# Fitting an antibody to a proline-rich loop on a GSKIP domain protein

A loop rich in proline poses an awkward chemical problem. Proline has no backbone NH to donate a hydrogen bond, and its ring is largely nonpolar. At this site on a bacterial GSKIP domain-containing protein, prolines sit among hydrophobic and charged residues, so a binder has to accommodate both within a small area.

Target sequence: MRHVADIPHPDMKLTLLAWNGKYLLKCEQGSLEQTYKVSEMDLLGSDAELPKLLDDAFVAAVLRRFAEMRADFAAALERQDLV

Starting antibody Fv: VH: EVTLKESGPALVKPTQTLTLTCTFSGFSLSTEFAGAGWIRQPPGKALEWLANIYTLFKNRYNPSLKNRLTISKDTSKNQVVLTMTNMDPVDTATYYCARLRWPALDVWGQGTMVTVSS VL: DIQMTQSPSSLSASVGDRVTITCLASEDIYDQLAWYQQKPGKAPKLLIYAADNLESGVPSRFSGSGSGTDYTLTISSLQPEDFATYYCQQSLGSLYTFGGGTKVEIK

Here is the predicted structure of the unmutated complex.
């Protein structure tokens, strides 16, 4: 797995990676993570296009997803008395 | 090795605008997606965050100072610049720049002392 | 706004003592907490990031723990070079906030 870049964001860790013919956009917040994969061929073999995916709409969706994931996982833990 | 160095005036008068420059060495602002921040420390007091700049996202400012602060970068000079308007003696402090590697500030400059006095 | 309450504001300890420093956040910060060491006349140095990750080159006697709103820095066996002021810092909500600092003095 090749590290391409770390992209500082105020509310999450963003890391760009390359692995097995794909680019990976890894988003981390606390104990939660989202990974988005796209074929290198779909980006014309260039990692220069990868940061362009991080527009306002996509970033907002990722953050919204983390909030939903956190609430769901907390509820699951509570239902099992693990909190 | 990555190093940061602050530069700017050591003395400013009340009401003047302060401009501080942070120069990166061993790290390229034109090819890396690093963020940077400015932090100050009045003599004998705690650290106070001022502003962060990001490559792909909006800058962030301390809300108590937001109307006075502007952070920018000049990638051709490998520099980050802080401008703070309407300086007052209470703004006397050591000013640090630091590289942002979320969720922390991983490399700090040595700091520059700014005294605001008539 | 997230408030960070750091305690104690100062402490004195002997070489070899176990030292703990606490930071309380006014709301959950999801492990987005860092610890810094600052020696007199020097810039802060990052020790711990993301609550419990030791920064490269930092001695293993330093450790971070906690979650939610309660976070702790521990020095397992205090050394003479650990005389310094320690700060916590949170980064949630697009705003960075430092704790008030803890001055550690060697007896």
């Amino acid at each position: 797995m090749r590290h391409v870049a770390d992209i500082p964001h105020p509310d999450m860790k963003l890391t760009l990676l390359a692995w097995n013919g794909k680019y990976l956009l890894k988003c981390e917040q606390g104990s939660l993570e989202q990974t988005y994969k796209v074929s290198e061929m779909d980006l014309l073999g260039s990692d220069a296009e990868l940061p362009k995916l991080l527009d306002d709409a996509f970033v907002a969706a990722v953050l919204r997803r983390f909030a939903e994931m956190r609430a769901d996982f907390a509820a699951a833990l509570e239902r099992q008395d693990l909190v | 090795e990555v190093t940061l160095k602050e530069s700017g005036p050591a003395l400013v008068k009340p009401t003047q605008t302060l401009t501080l420059t942070c120069t990166f060495s061993g790290f390229s602002l034109s090819t890396e997606f690093a963020g940077a921040g400015w932090i100050r420390q009045p003599p004998g007091k705690a650290l106070e965050w001022l502003a962060n700049i990001y490559t792909l996202f909006k800058n962030r400012y301390n809300p108590s100072l937001k109307n006075r602060l502007t952070i920018s970068k000049d990638t051709s000079k490998n520099q980050v610049v802080l401008t703070m308007t309407n300086m007052d003696p209470v703004d006397t402090a050591t000013y640090y720049c630091a590289r942002l590697r979320w969720p922390a500030l991983d490399v700090w400059g040595q700091g520059t002392m700014v005294t605001v006095s008539s | 706004d997230i408030q960070m309450t750091q305690s104690p504001s100062s402490l004195s300890a002997s070489v070899g003592d176990r030292v703990t420093i606490t930071c309380l956040a006014s709301e959950d910060i999801y492990d987005q907490l860092a610890w810094y060491q600052q020696k007199p006349g020097k810039a802060p140095k990052l020790l711990i990031y993301a609550a419990d990750n030791l920064e490269s080159g930092v001695p293993s006697r330093f450790s971070g723990s906690g979650s939610g709103t309660d976070y702790t820095l521990t020095i397992s066996s205090l050394q003479p070079e650990d005389f310094a002021t320690y700060y916590c810092q949170q980064s949630l909500g697009s705003l960075y906030t430092f704790g008030g600092g803890t001055k550690v003095e060697i007896k």

Numbering is sequential along each chain rather than by an antibody scheme. Antibody residues are marked heavy or light, and unmarked residues belong to the target. All structures and outcomes here come from a computational prediction, with nothing measured in a laboratory.

In the starting model, heavy F33, Y54, L56, F57, R60 and W102 gather around the target stretch from A5 to L14, and heavy R101 forms a salt bridge with D6. Light S94 meets D11, while light Y30 rests against R70. Each mutant is compared with the parent, meaning the best design so far.

## 1. Heavy A34->I

Heavy A34->I is predicted to bind much worse, and the parent stays. The alanine, in CDR-H1, only grazes P8, and the mutant cannot be placed reliably on the target. A branched side chain may be hard to accommodate in this version of the loop, but so faint a contact does not explain the loss.

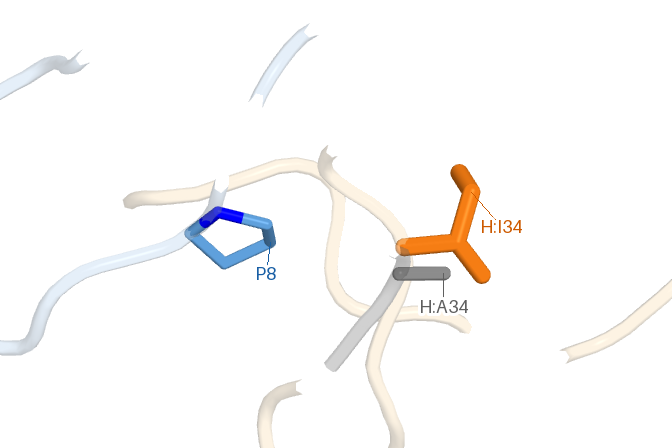
Heavy A34->I is laid onto the parent's pose, with the old side chain in gray, the new one in orange and target P8 in blue. Dashes in these pictures mark polar contacts in a single prediction; only those that persist from model to model count as bonds in the text.

## 2. Light G93->N

With light G93->N, predicted binding is essentially unchanged, so glycine is retained. This CDR-L3 position brushes D11 before and after the replacement. Asparagine brings an amide capable of hydrogen bonding, but it finds no such partner on the target.

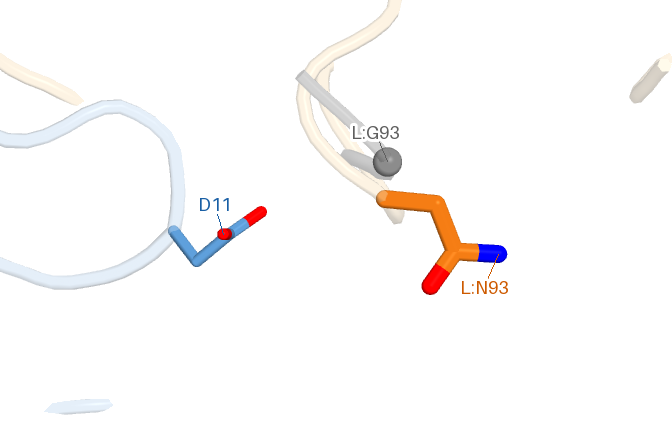
Light G93->N is shown beside target D11.

## 3. Light S94->G

The calculation favors light S94->G, and this mutant becomes the parent. Serine in CDR-L3 hydrogen bonds to D11 through both backbone and side chain, whereas glycine only skims P10 and D11. However, the backbone of neighboring light G93 now bonds to D11. Glycine's small size and flexibility may let the loop settle more comfortably, so a hydrogen bond in a model is not always worth preserving.

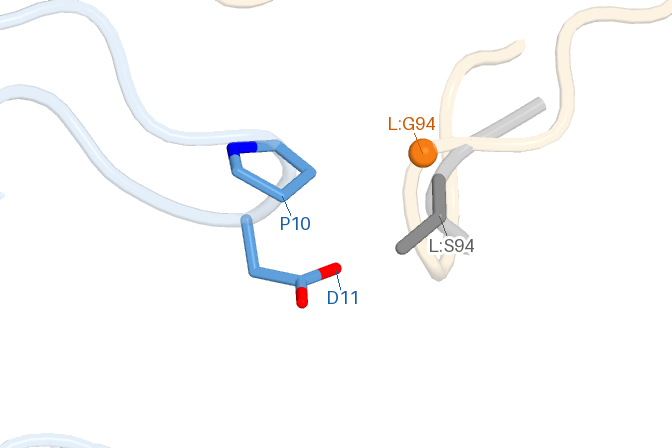
Light S94->G is shown with target P10 and D11.

## 4. Light G93->N

On the new parent, light G93->N again makes no appreciable difference to the prediction and is not kept. Glycine and asparagine form the same backbone hydrogen bond to D11. Because that bond uses the main chain, it plausibly gains nothing from the added amide.

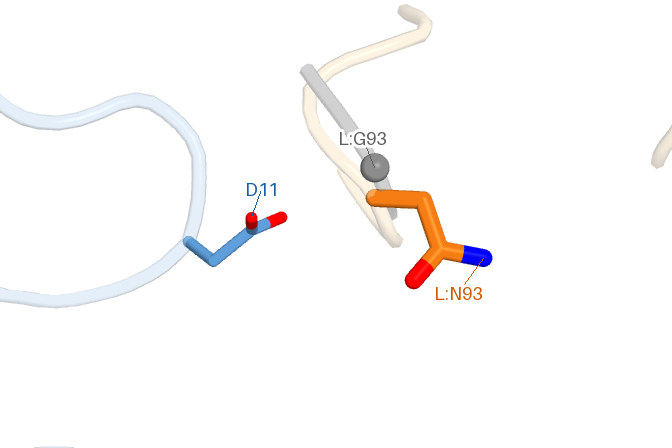
Light G93->N appears next to target D11.

## 5. Light S91->I

Light S91->I is predicted to destabilize the complex and is dropped. Either residue at this CDR-L3 position makes only marginal contact with P10. The changes appear at heavy W102, which loses its hydrogen bond to the P10 backbone and its packing against P10 and D11. The bulkier isoleucine probably disturbs the tryptophan, an example of a replacement in one chain acting through the other.

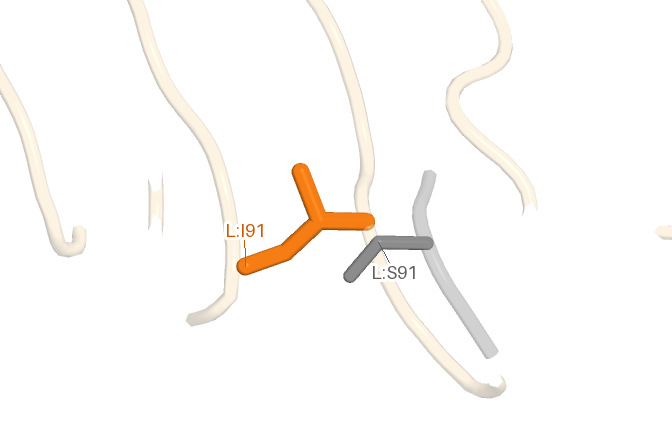
Light S91->I is shown with no target residue near enough to draw.

## 6. Heavy F33->W + heavy F57->E + light Y30->R

The combination heavy F33->W + heavy F57->E + light Y30->R is strongly disfavored by the calculation and is set aside. In the parent, heavy F33 lies against A5, I7 and P51, heavy F57 covers I7 through P10 along with L14 and L54, and light Y30 meets R70.

The mutant yields no trustworthy pose. Tryptophan could crowd its patch, glutamate puts charge on a mostly nonpolar surface, and arginine could repel R70, but their effects cannot be separated.

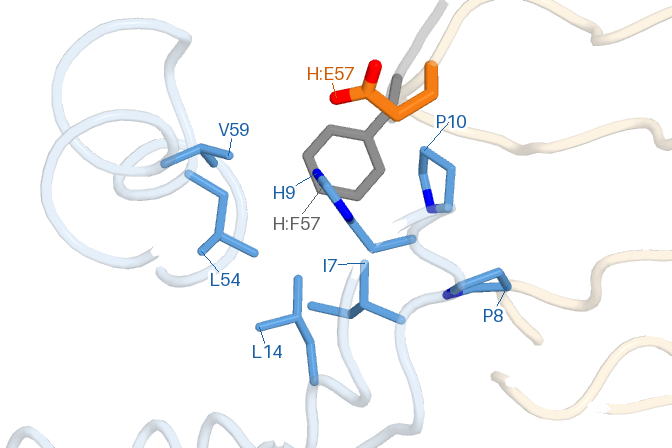
Heavy F57->E is shown among target I7, P8, H9, P10, L14, L54 and V59.

## 7. Heavy R60->F

The heavy R60->F mutant is predicted to bind worse, so arginine stays. Both side chains lean on P10 from CDR-H2, but in the mutant heavy L56 loses contact with P51. Although aromatic rings often suit proline, a rigid ring here may shift the loop in a way that flexible arginine does not.

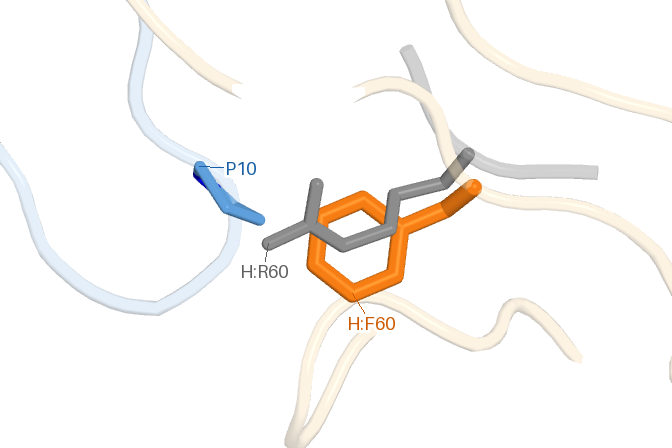
Heavy R60->F is drawn with target P10.

## 8. Light Y30->E

Light Y30->E leaves predicted binding about level, and the parent is unchanged. Glutamate in CDR-L1 preserves the packing against R70 and adds a salt bridge to it. Meanwhile, heavy L56 parts from P51 and the light G93 backbone loses its bond to D11. These changes may cancel, or the salt bridge may be worth little in competition with water.

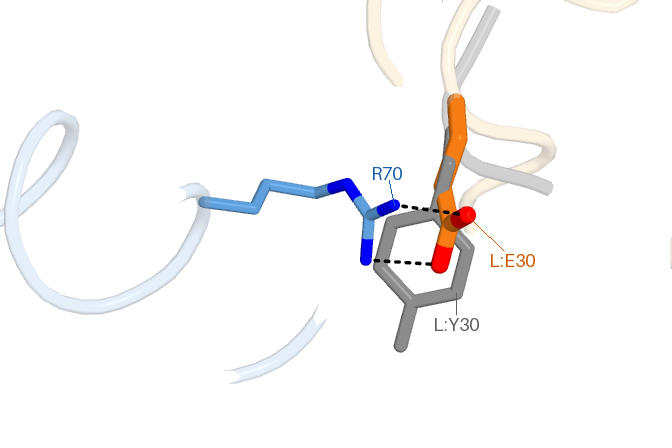
Light Y30->E is shown alongside target R70.

## 9. Heavy F33->D + heavy R60->M + heavy W102->T

Together, heavy F33->D + heavy R60->M + heavy W102->T are predicted to destabilize the complex severely, and none is kept. The parent's heavy W102 reaches from CDR-H3 across P10 through K13 and Q29, and hydrogen bonds to the P10 backbone. Threonine is too short to span that surface. Aspartate also brings charge to the nonpolar patch under heavy F33, while methionine replaces an arginine that touches P10. No dependable complex emerges, and no single replacement can be blamed.

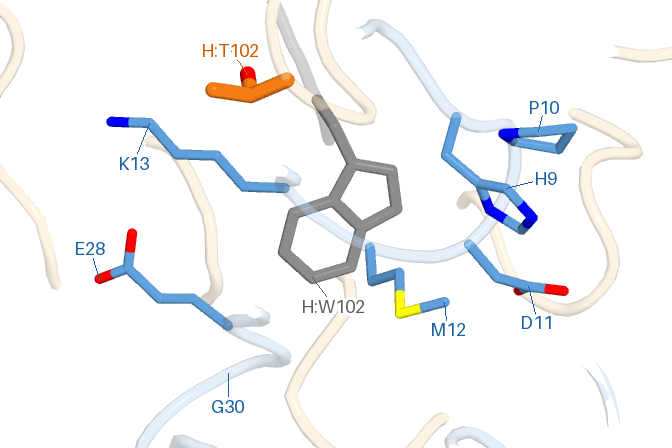
Heavy W102->T is shown with target H9, P10, D11, M12, K13, E28 and G30.

## 10. Heavy Y54->V

Heavy Y54->V is disfavored by the calculation, and tyrosine remains. Its ring in CDR-H2 spans P8, H9 and P10, whereas valine reaches only the prolines. Heavy F57 leaves P8 and P10 and picks up V59, and the hydrogen bond to the P10 backbone passes from heavy W102 to light Y96. The tyrosine therefore seems to help position its neighbors as well as cover the loop.

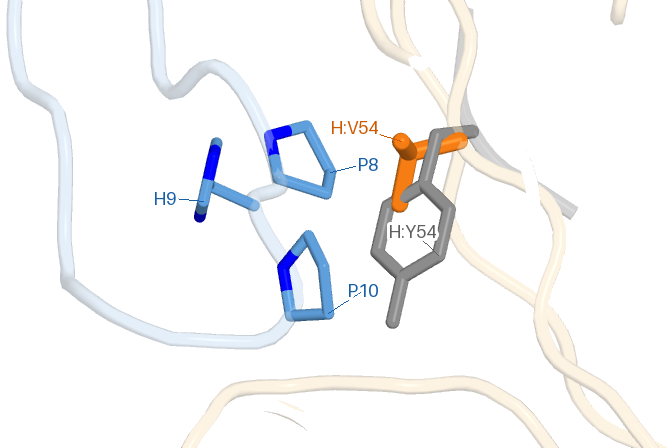
Heavy Y54->V is shown against target P8, H9 and P10.

## 11. Heavy Y54->E

Binding is predicted to be much worse with heavy Y54->E, which is discarded. The model finds no convincing arrangement, so there are no new contacts to inspect. Glutamate removes the flat face that lies over P8, H9 and P10, and burying its charge against proline rings would probably be costly.

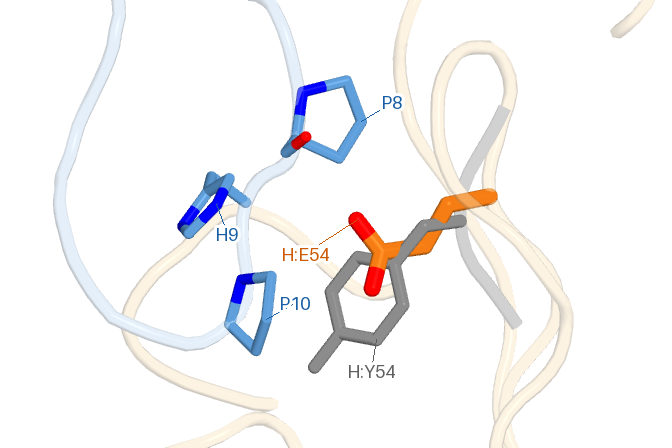
Heavy Y54->E appears with target P8, H9 and P10.

## 12. Light G94->R

The calculation strongly disfavors light G94->R, so the parent keeps glycine. That residue sits at the fringe of P10 and D11, and with arginine the binding geometry becomes uncertain. A positive charge near D11 might look attractive, but the order of glycine, then serine, then arginine suggests that space or backbone freedom matters more.

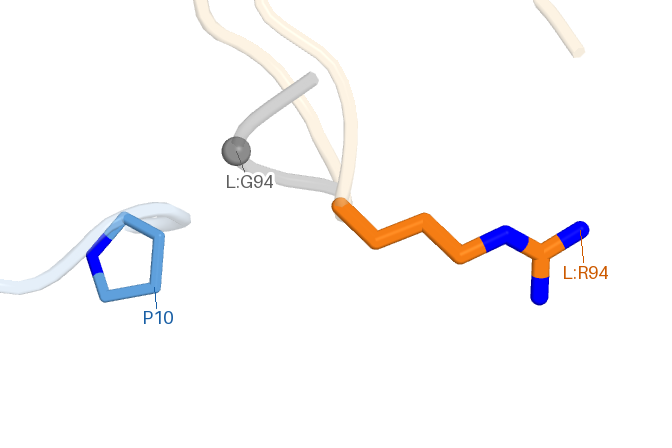
Light G94->R is shown near target P10.

## 13. Heavy Y54->W

Heavy Y54->W is predicted to bind worse and is not carried forward. Tryptophan still covers P8, H9 and P10, but its neighbors rearrange. Heavy W102 trades packing on P10 and D11 for P8, and its hydrogen bond moves from the backbone of P10 to that of H9. Light G93 gains a main-chain bond with P10. The larger ring apparently keeps its own contacts at the expense of the surrounding fit.

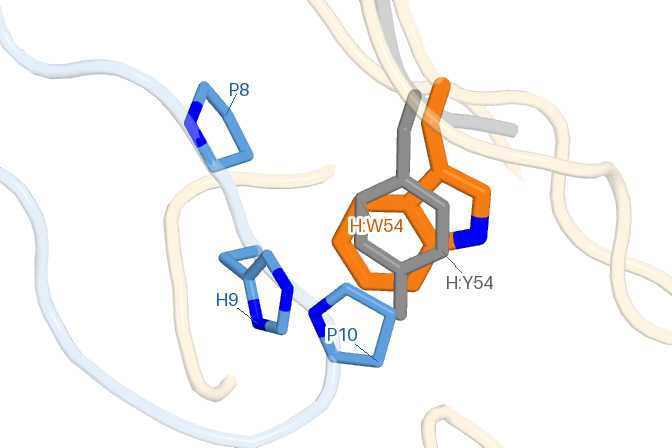
Heavy Y54->W is drawn beside target P8, H9 and P10.

## 14. Heavy F33->R

A large destabilization is predicted for heavy F33->R, and the parent stands. Phenylalanine in CDR-H1 sits on the nonpolar side chains of A5, I7 and P51, while the mutant has no credible docked position. Even with acidic D6 nearby, this patch probably cannot compensate for stripping water from arginine's charged tip.

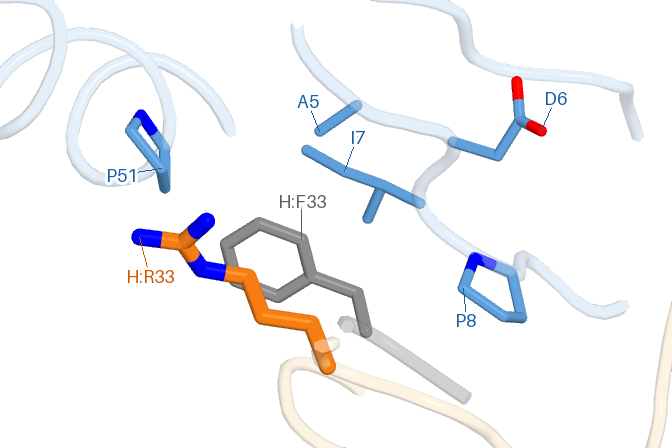
Heavy F33->R is shown with target A5, D6, I7, P8 and P51.

## 15. Heavy Y54->N

The heavy Y54->N mutant is predicted to bind far worse and is left behind. Tyrosine's packing across P8, H9 and P10 gives way to an unresolved pose. Asparagine is neutral, so charge alone is unlikely to explain the glutamate result. The milder losses with valine and tryptophan suggest that this position needs nonpolar surface, with tyrosine the best fit among those tried.

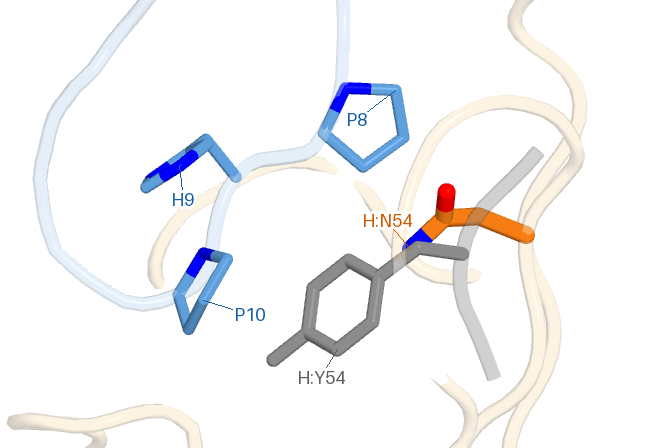
Heavy Y54->N is shown next to target P8, H9 and P10.

## 16. Heavy G35->A

Heavy G35->A is predicted to stabilize the complex and joins light S94->G in the parent. Glycine in CDR-H1 scarcely reaches P8, whereas alanine packs against it. The added methyl group probably fills a small gap beside the proline ring. Heavy L56 loses contact with P51 here too, so that loss need not mean a worse prediction.

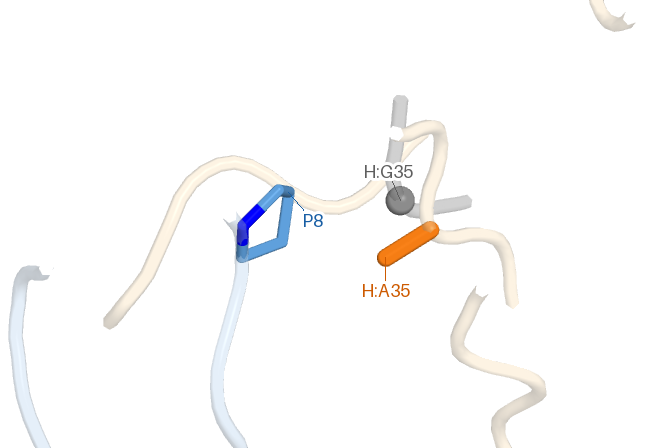
Heavy G35->A is shown beside target P8.

## 17. Heavy A34->I + heavy L100->I + light Y30->I

The calculation favors heavy A34->I + heavy L100->I + light Y30->I, and all three are kept. The contacts do not reveal why. Heavy I34 still only grazes P8, heavy position 100 in CDR-H3 has no persistent target contact with either residue, and light I30 rests on R70 as tyrosine does.

Heavy A34->I alone is strongly disfavored in the starting design, so its effect appears to depend on the surrounding sequence. Altered packing within the antibody is one possibility, but no individual replacement can take the credit.

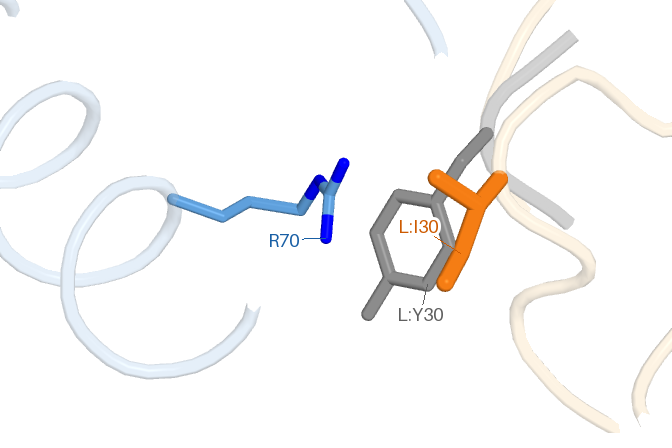
Light Y30->I is drawn with target R70.

## The resulting design

The best design overall is mutant 17, which carries heavy A34->I + heavy G35->A + heavy L100->I + light Y30->I + light S94->G. It is predicted to bind far better than the start, although confidence in its modelled interface is only moderate.

Final sequence: VH: EVTLKESGPALVKPTQTLTLTCTFSGFSLSTEFIAAGWIRQPPGKALEWLANIYTLFKNRYNPSLKNRLTISKDTSKNQVVLTMTNMDPVDTATYYCARIRWPALDVWGQGTMVTVSS VL: DIQMTQSPSSLSASVGDRVTITCLASEDIIDQLAWYQQKPGKAPKLLIYAADNLESGVPSRFSGSGSGTDYTLTISSLQPEDFATYYCQQSLGGLYTFGGGTKVEIK

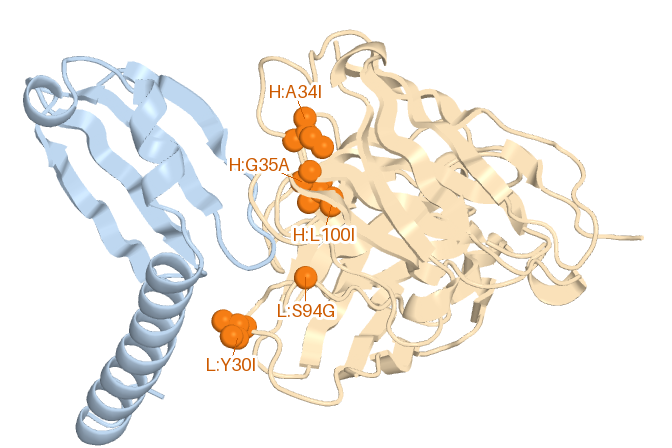
The whole complex is shown with the target in pale blue, the antibody in pale orange and the side chains that differ from the start as orange spheres.

## What this target wants from a binder

The predictions favor a closely fitted aromatic surface around the target's I7 to P10 segment. Heavy F33 covers A5, I7 and P51, heavy Y54 lies across P8, H9 and P10, and heavy F57 extends the packing to L14 and L54. Heavy W102 spans P10 through K13 and bonds to the P10 backbone, and the mutants modelled without that bond are disfavored. The case for heavy F57 and W102 rests mainly on contacts, since neither is replaced alone.

Around this core, the calculation prefers alanine at heavy 35 against P8, arginine over phenylalanine at heavy 60, and glycine at light 94, with the light G93 backbone bonding to D11. Light 30 is more permissive, accepting tyrosine, glutamate or, in combination, isoleucine beside R70. Salt bridges seem secondary: adding one to R70 brings no predicted gain, and the starting one between heavy R101 and D6 is absent from the final model.

The predictions argue against charge at heavy 33, small polar or acidic residues at heavy 54, and added bulk at light 91 or 94. Even nonpolar replacements at heavy 54, whether smaller or larger than tyrosine, are disfavored, so side chains at the core should match the proline-rich loop in shape as well as in chemistry.